Interviewer: The target is a NUDIX domain-containing protein from the Terrabacteria group: MSRTEISEITVLCLISDGDKVLLQNRVKEDWKGYTLPGGHVEMGESFVDAVIREMKEETGLDIKNPRLAGVKQFPVRDGKYENGRYIVFLFKTCEFVGNVISSDEGQMEWVEKSKLSEFETVDDLEELLEVINNPELTEFQYLVEGDNWMVSVK

The starting minibinder is: MSAEEQIERYLEEAERLAKTEEDKEAVERIRRSFERLLEEGGDADDFLQLFFQAKRLLKRAKQ

In silico complex, binder last:
């Protein structure tokens, strides 16, 4: 049995400034919800280099000292490739220089941590943030049984 | 079954069952999102988010 599987590998970053976190408000009519900025790790690219590059591209900020805070992962049952895995390396930092800019994909907004429940977010963002912010947690996993996708945090 | 295949199945069934204008509009919106992701090359997480939306809509349309 092979010990390899096809994977999509991405990074996300929680950027904090005091009591605020930086979220992307997607502006496309057909895509709704606040989410963390991020993107794909390129072929052969360091994960740390990827998150620094993606934050520059998506937010305009030059982040410093991103720290790995956890992993999100789930199985991919796409007809495009059989039996794969989607992997998100979850980074955080409170160190950056520059000014936020918005991208074609959406407007970047500083949001107060205490007001996150007032925003319409992508599914399961609260659980994802719990993994990032709680040093006792490491993994956000979707457990899949048929068409039921259940969040498990470990 | 892939999330893409399930989205298509859920939208087809929801379209058949939708009774309110709200639900019909939601089917249309999710279908447009799905078509855009297919055209632009969305990733597996993007399709998973639409799958969650389509599943909720179908559940509502069945009520």
């Amino acid at each position: 049995m092979s010990r390899t599987e096809i994977s999509e590998i991405t990074v996300l970053c929680l950027i904090s400034d005091g009591d605020k976190v930086l979220l992307q408000n997607r502006v496309k009519e057909d895509w709704k919800g606040y989410t963390l900025p991020g993107g794909h790790v390129e072929m052969g690219e360091s994960f740390v280099d990827a998150v620094i590059r993606e934050m520059k591209e998506e937010t305009g900020l030059d982040i410093k000292n991103p720290r790995l805070a956890g992993v999100k992962q789930f199985p991919v049952r796409d007809g495009k490739y059989e039996n794969g895995r989607y992997i998100v390396f979850l980074f955080k930092t409170c160190e950056f220089v520059g000014n936020v800019i918005s991208s074609d994909e959406g407007q970047m907004e500083w949001v107060e941590k205490s007001k996150l429940s007032e925003f319409e977010t992508v599914d399961d963002l609260e659980e994802l943030l719990e993994v990032i912010n709680n040093p006792e947690l490491t993994e956000f996993q979707y457990l899949v049984e048929g068409d039921n996708w259940m969040v498990s945090v470990k | 079954m892939s999330a893409e295949e399930q989205i298509e199945r859920y939208l087809e069934e929801a379209e058949r069952l939708a009774k309110t204008e709200e639900d019909k509009e939601a089917v249309e919106r999710i279908r447009r999102s799905f078509e855009r992701l297919l055209e632009e090359g969305g990733d597996a997480d993007d399709f998973l988010q639409l799958f969650f939306q389509a599943k909720r809509l179908l559940k509502r349309a069945k009520q």

Designer: Every structure and binding outcome here is a prediction from a modelled interface, not a measurement.

Interviewer: What does the first step, Gln6→Tyr + Ala14→Ser in the binder's helix 1, do?

Designer: It is predicted to boost binding and becomes the running best. Gln6 only grazes target Asp147, whereas the broad tyrosine ring rests against Gly146 and Asp147. Position 14 makes no lasting contact either way, though the edits aren't tested separately.

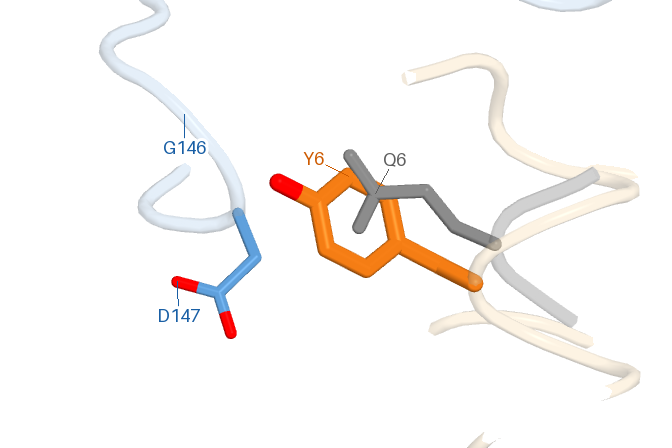
Gln6→Tyr beside target Gly146 and Asp147, with the old side chain gray, the new orange and target residues blue. Here and below, any dashes link polar atoms that lie close in one sampled model; the text follows the consensus of the predictions, so the two can differ.

Interviewer: And Ser2→His + Ala44→Tyr, in the opening loop and helix 3?

Designer: Predicted binding diminishes. His2 adds a hydrogen bond to target Asp78, but position 44 loses its backbone hydrogen bond to target Glu8. Tyrosine's bulk may shift the helix.

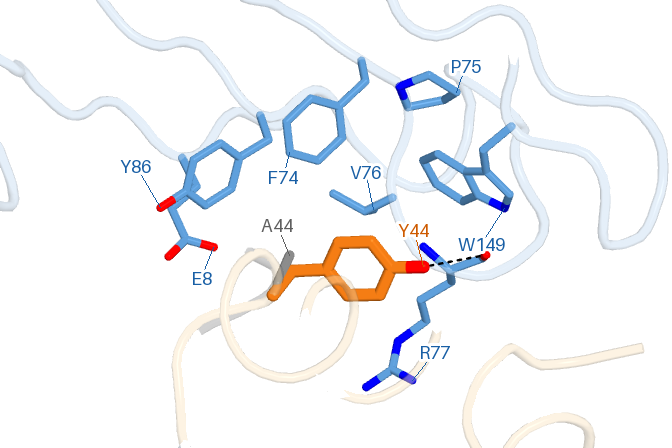
Ala44→Tyr near target Glu8, Phe74, Val76 and Tyr86.

Interviewer: What about Ser33→Leu + Arg36→Lys + Phe52→Trp, across helices 2 and 3?

Designer: That variant is less likely to bind, by the model. Lys36 drops arginine's salt bridge to target Glu29, while Trp52, though larger, only meets the same target residues: Asp123, Tyr142 and Trp149.

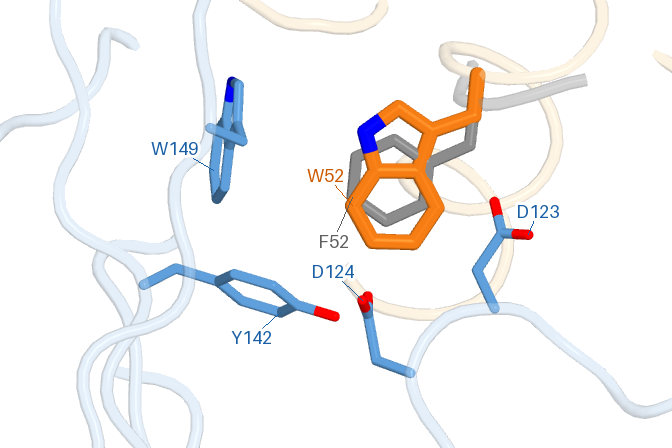
Phe52→Trp near target Asp123, Tyr142 and Trp149.

Interviewer: How does Ser2→Ala + Gln49→Leu + Phe51→Trp fare?

Designer: It is predicted to be very damaging. Beforehand, Ser2 touches target Asp78, while in helix 3 Gln49 skims target Val122 and Asp123, and Phe51 meets target Asp147 and Trp149. The variant cannot be placed reliably, so the cause is unclear.

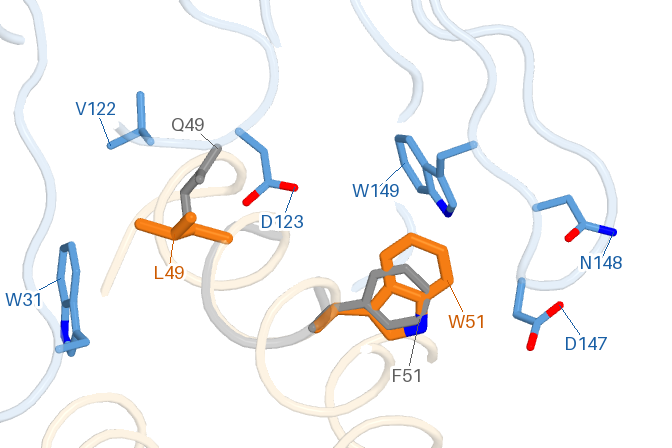
Phe51→Trp + Gln49→Leu overlaid on the earlier pose, near target Trp31, Asp123 and Trp149.

Interviewer: Next, Ser2→Thr + Ala26→Glu + Ser33→Ala?

Designer: This is predicted to be advantageous, and all three carry forward. In helix 2, Glu26 forms a salt bridge to target Lys32, which alanine cannot, and Ala33 settles against target Asp30. Thr2 retains the contact with target Asp78, and binder Asp46 pairs with target Arg26.

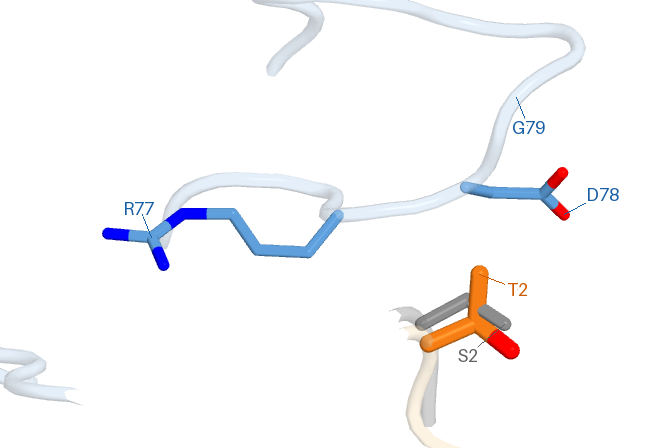
Ser2→Thr beside target Arg77, Asp78 and Gly79.

Interviewer: What follows from Arg32→Lys + Asp45→Trp + Leu48→Gly?

Designer: Predicted binding diminishes sharply, with no dependable pose. In the running best, Arg32 pairs with target Asp30, Asp45 with target Lys72, and Leu48 nestles among target Phe74, Tyr142 and Trp149. Removing a charge and a hydrophobic side chain plausibly unseats helix 3, which glycine may also destabilize.

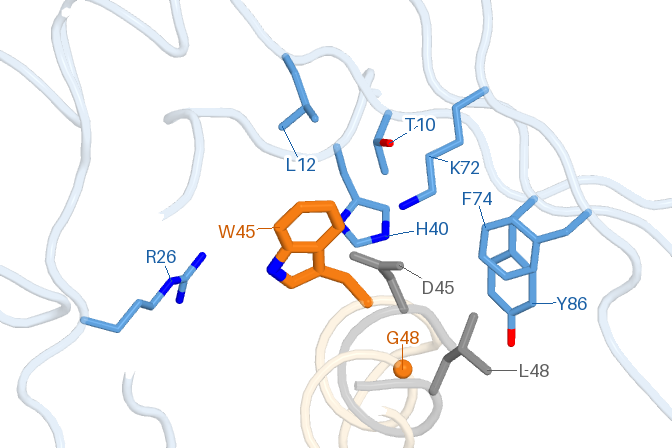
Asp45→Trp + Leu48→Gly near target Lys72, Phe74 and Tyr86.

Interviewer: And Glu26→Leu + Leu37→Trp + Ala44→Glu?

Designer: By the model, it is far less likely to bind. Its placement is uncertain, but leucine cannot keep the salt bridge to target Lys32. Larger side chains might also crowd target Trp31, where Leu37 sits, and target Val76 and Tyr86, where Ala44 sits.

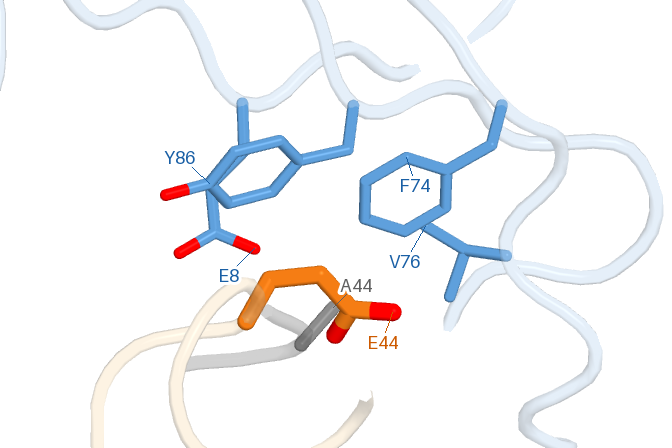
Ala44→Glu overlaid on the earlier pose, near target Glu8, Val76 and Tyr86.

Interviewer: What does Tyr6→His + Asp46→Ile do?

Designer: The pair is predicted to diminish binding. The smaller His6 ring loses target Gly146. In helix 3, Ile46 still touches target Trp31 but, being uncharged, forfeits the salt bridge to target Arg26.

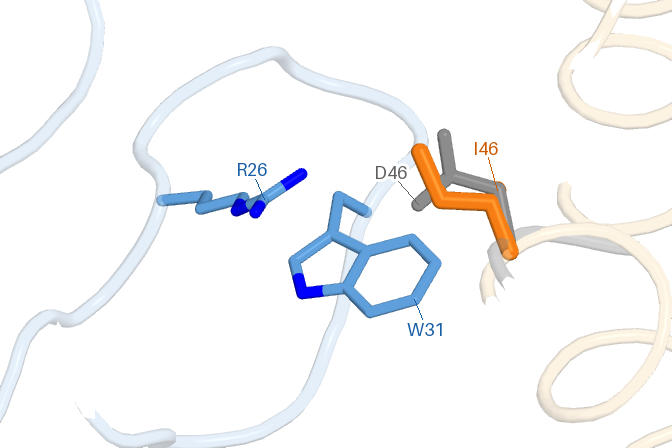
Asp46→Ile beside target Arg26 and Trp31.

Interviewer: How about Glu26→Asn + Phe52→Tyr?

Designer: This step is predicted to be severely damaging. Without a trustworthy pose, I can only infer why: Asn26 lacks the charge to pair with target Lys32, and Tyr52 brings a hydroxyl to the site formed by target Asp123, Tyr142 and Trp149.

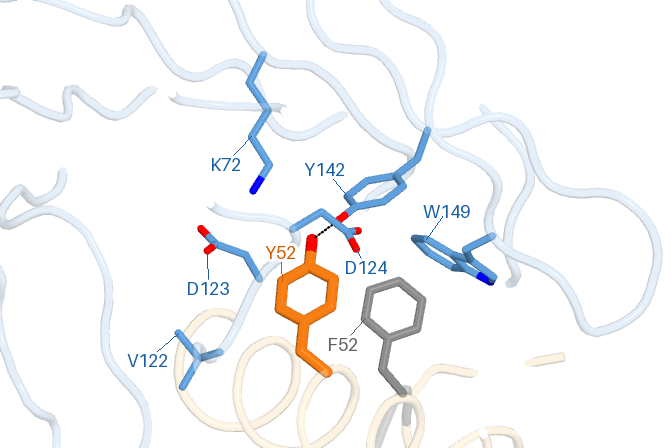
Phe52→Tyr near target Asp123, Tyr142 and Trp149.

Interviewer: And Arg36→Tyr + Asp43→Thr + Phe51→Gln?

Designer: The result is more likely to bind, by the model, and becomes the running best. Thr43, in the loop before helix 3, stays against target His40 and Tyr86 while removing a negative charge near target Glu8, which may ease repulsion. The backbones of binder Ala44 and Met1 gain hydrogen bonds to target Glu8 and Asp78, respectively. The combination absorbs some losses: Tyr36 touches target Glu29 without a salt bridge, and Gln51 only brushes target Trp149.

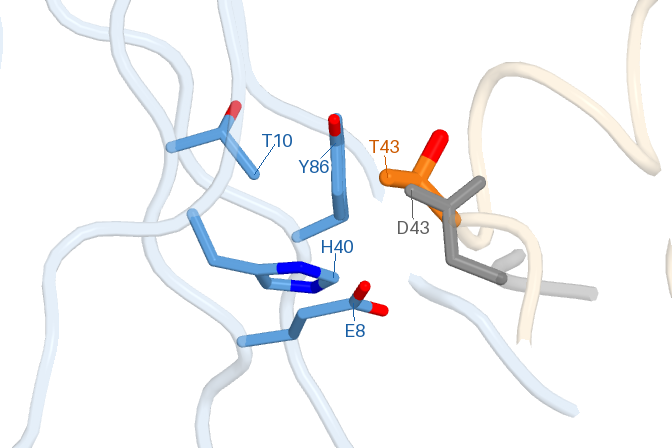
Asp43→Thr near target Glu8, His40 and Tyr86.

Interviewer: What happens with Glu5→Ile + Leu48→Phe + Phe52→Tyr?

Designer: Binding is predicted to diminish greatly. Ile5, in helix 1, loses the salt bridge to target Arg77, and binder Met1 releases target Asp78. Phe48 keeps leucine's partners, but Tyr52 leaves target Tyr142 and Trp149.

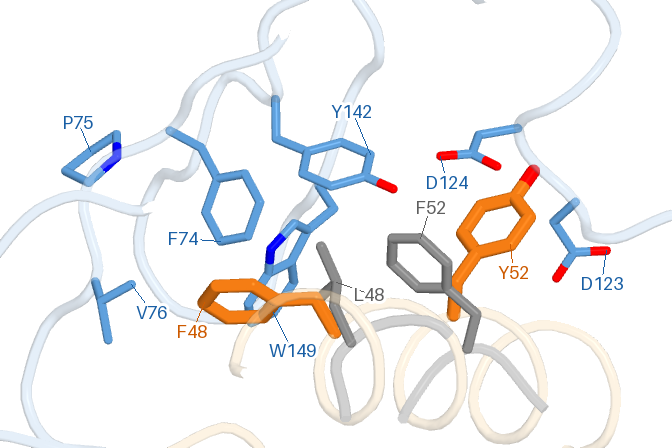
Leu48→Phe + Phe52→Tyr near target Phe74, Tyr142 and Trp149.

Interviewer: And Glu5→Arg + Glu26→Arg + Phe52→Tyr?

Designer: The model makes binding far less likely and finds no convincing placement. Both glutamates pair with positive target residues, Arg77 and Lys32, so arginines probably turn attraction into repulsion. Tyr52's share cannot be separated.

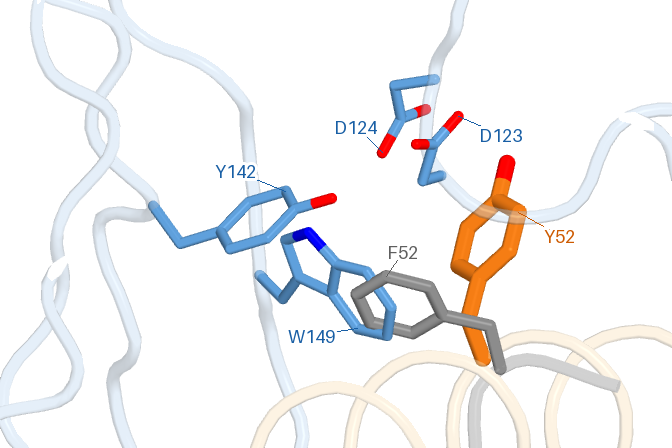
Phe52→Tyr beside target Asp123, Asp124, Tyr142 and Trp149.

Interviewer: What about Met1→Gln + Arg32→Lys + Leu50→Ile?

Designer: Together they are predicted to be damaging. Gln1 loses the backbone hydrogen bonds to target Asp78, and Lys32, although still positive, loses the salt bridge to target Asp30. Ile50, in helix 3, stays against target Trp31.

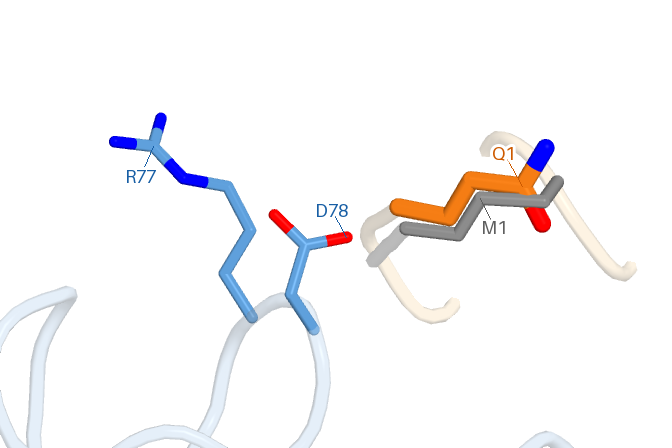
Met1→Gln beside target Arg77 and Asp78.

Interviewer: How does Arg29→Lys + Phe52→Arg fare?

Designer: It is less likely to bind, by the model. Arg52 gains salt bridges to target Asp123 and Asp124 but trades packing against target Trp149 for a backbone hydrogen bond. In helix 2, Lys29 loses arginine's hydrogen bond to target Asp30, and Glu26 parts from target Lys32. The new charge pairs apparently don't compensate.

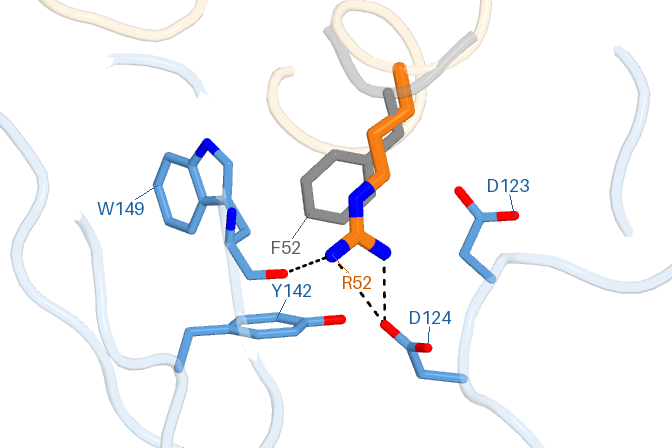
Phe52→Arg near target Asp123, Asp124 and Trp149.

Interviewer: Next, Thr2→Glu + Leu50→Phe?

Designer: This is predicted to diminish binding markedly. Both positions keep their respective target partners, Arg77 and Trp31, yet binder Glu26 and Arg29 lose target Lys32. A bulkier Phe50 might displace helix 2, but the contacts don't fully explain so large a drop.

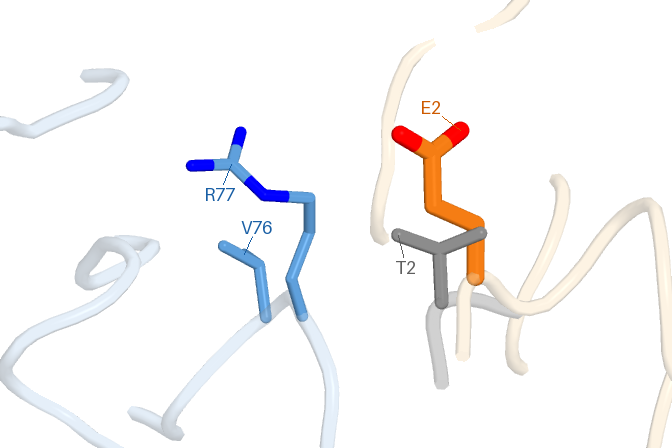
Thr2→Glu beside target Val76 and Arg77.

Interviewer: And the loop edits Met1→Asp + Thr2→Ile + Gly42→Gln?

Designer: They are predicted to be damaging. Ile2 adds contact with target Asp78, but Asp1 loses the backbone hydrogen bonds to it, perhaps through charge repulsion. Position 42 remains marginal to the interface.

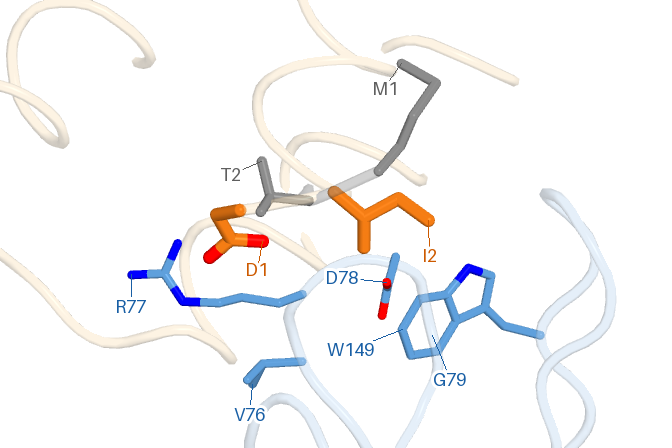
Thr2→Ile + Met1→Asp near target Arg77 and Asp78.

Interviewer: What does Gly41→Gln + Thr43→Tyr + Gln51→Tyr do?

Designer: Binding becomes less likely, by the model. Tyr43 additionally reaches target Thr10 and Gly39, Tyr51 engages target Asp147 and Trp149, and loop residue 41 loses only a faint touch on target His40. These richer contacts don't explain the decline.

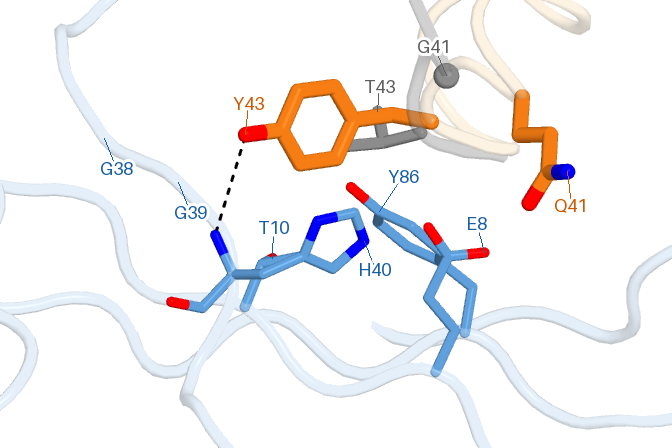
Thr43→Tyr + Gly41→Gln near target Thr10, Gly39, His40 and Tyr86.

Interviewer: How about Tyr6→Phe + Phe52→Tyr + Arg56→Glu?

Designer: That is predicted to be highly damaging. Lacking a hydroxyl, Phe6 loses the hydrogen bond to target Gly146. In helix 3, Glu56 gives up the salt bridge to target Asp123, and Tyr52 again leaves target Tyr142 and Trp149.

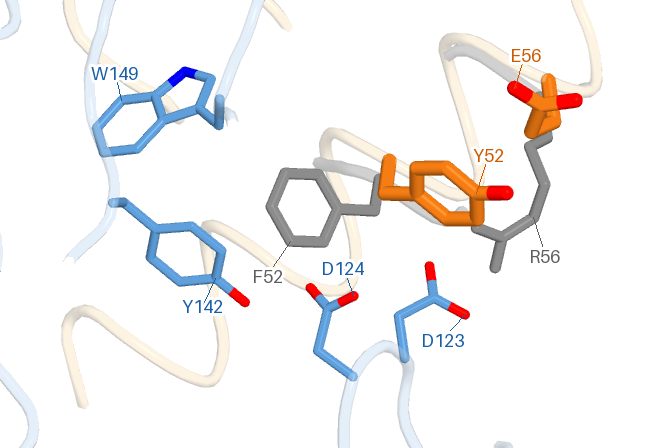
Phe52→Tyr + Arg56→Glu near target Asp123, Tyr142 and Trp149.

Interviewer: And Tyr36→Gln + Lys55→Arg?

Designer: This step is predicted to diminish binding. Position 36 moves from target Glu29 to Lys28. Arg55, in helix 3, keeps the salt bridge to target Asp147 but swaps a hydrogen bond with that residue's backbone for one with target Asn148, possibly a poorer fit.

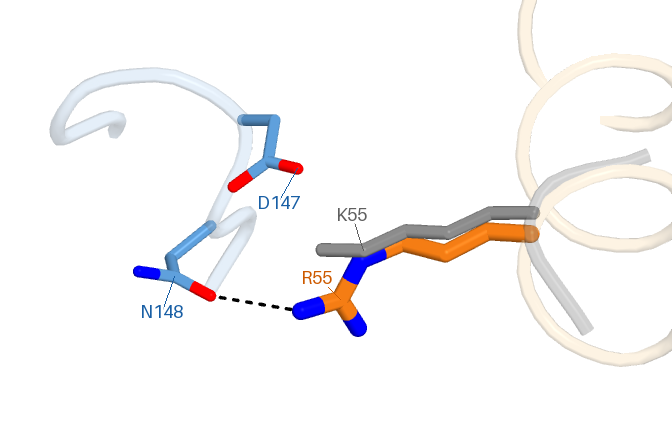
Lys55→Arg beside target Asp147 and Asn148.

Interviewer: Which design is best overall?

Designer: The one carrying Ser2→Thr + Gln6→Tyr + Ala14→Ser + Ala26→Glu + Ser33→Ala + Arg36→Tyr + Asp43→Thr + Phe51→Gln. The model is confident in its interface and finds it far more likely to bind than the start.

Its sequence is: MTAEEYIERYLEESERLAKTEEDKEEVERIRRAFEYLLEEGGTADDFLQLQFQAKRLLKRAKQ

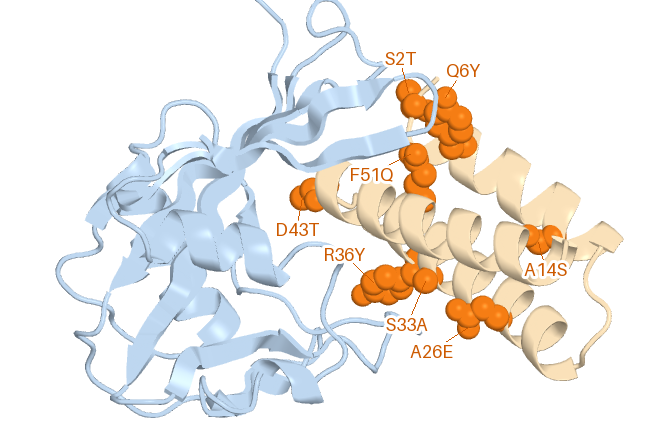
The final complex, with the target pale blue, the binder pale orange and side chains that differ from the start as orange spheres.

Interviewer: What does this target want from a binder?

Designer: The predictions favor a hydrophobic center on helix 3, with binder Leu48 and Phe52 covering the target's Phe74, Tyr142 and Trp149. Near target Glu8 and Tyr86, they favor small, neutral residues like Thr43 and Ala44.

Around that center, they prefer complementary charges. Binder Glu5, Glu26, Asp45 and Asp46 face target Arg77, Lys32, Lys72 and Arg26, respectively, while binder Arg32, Lys55 and Arg56 face target Asp30, Asp147 and Asp123. Binder Tyr6, Arg29 and the Met1 backbone add hydrogen bonds to target loops.

Since the edits come in groups, lessons about single positions are inferences. Still, the predictions argue against breaking those charge pairs, enlarging position 44, or treating lysine and arginine as interchangeable. They also favor keeping Phe52: every variant replacing it fares worse, and every one with tyrosine there fares far worse.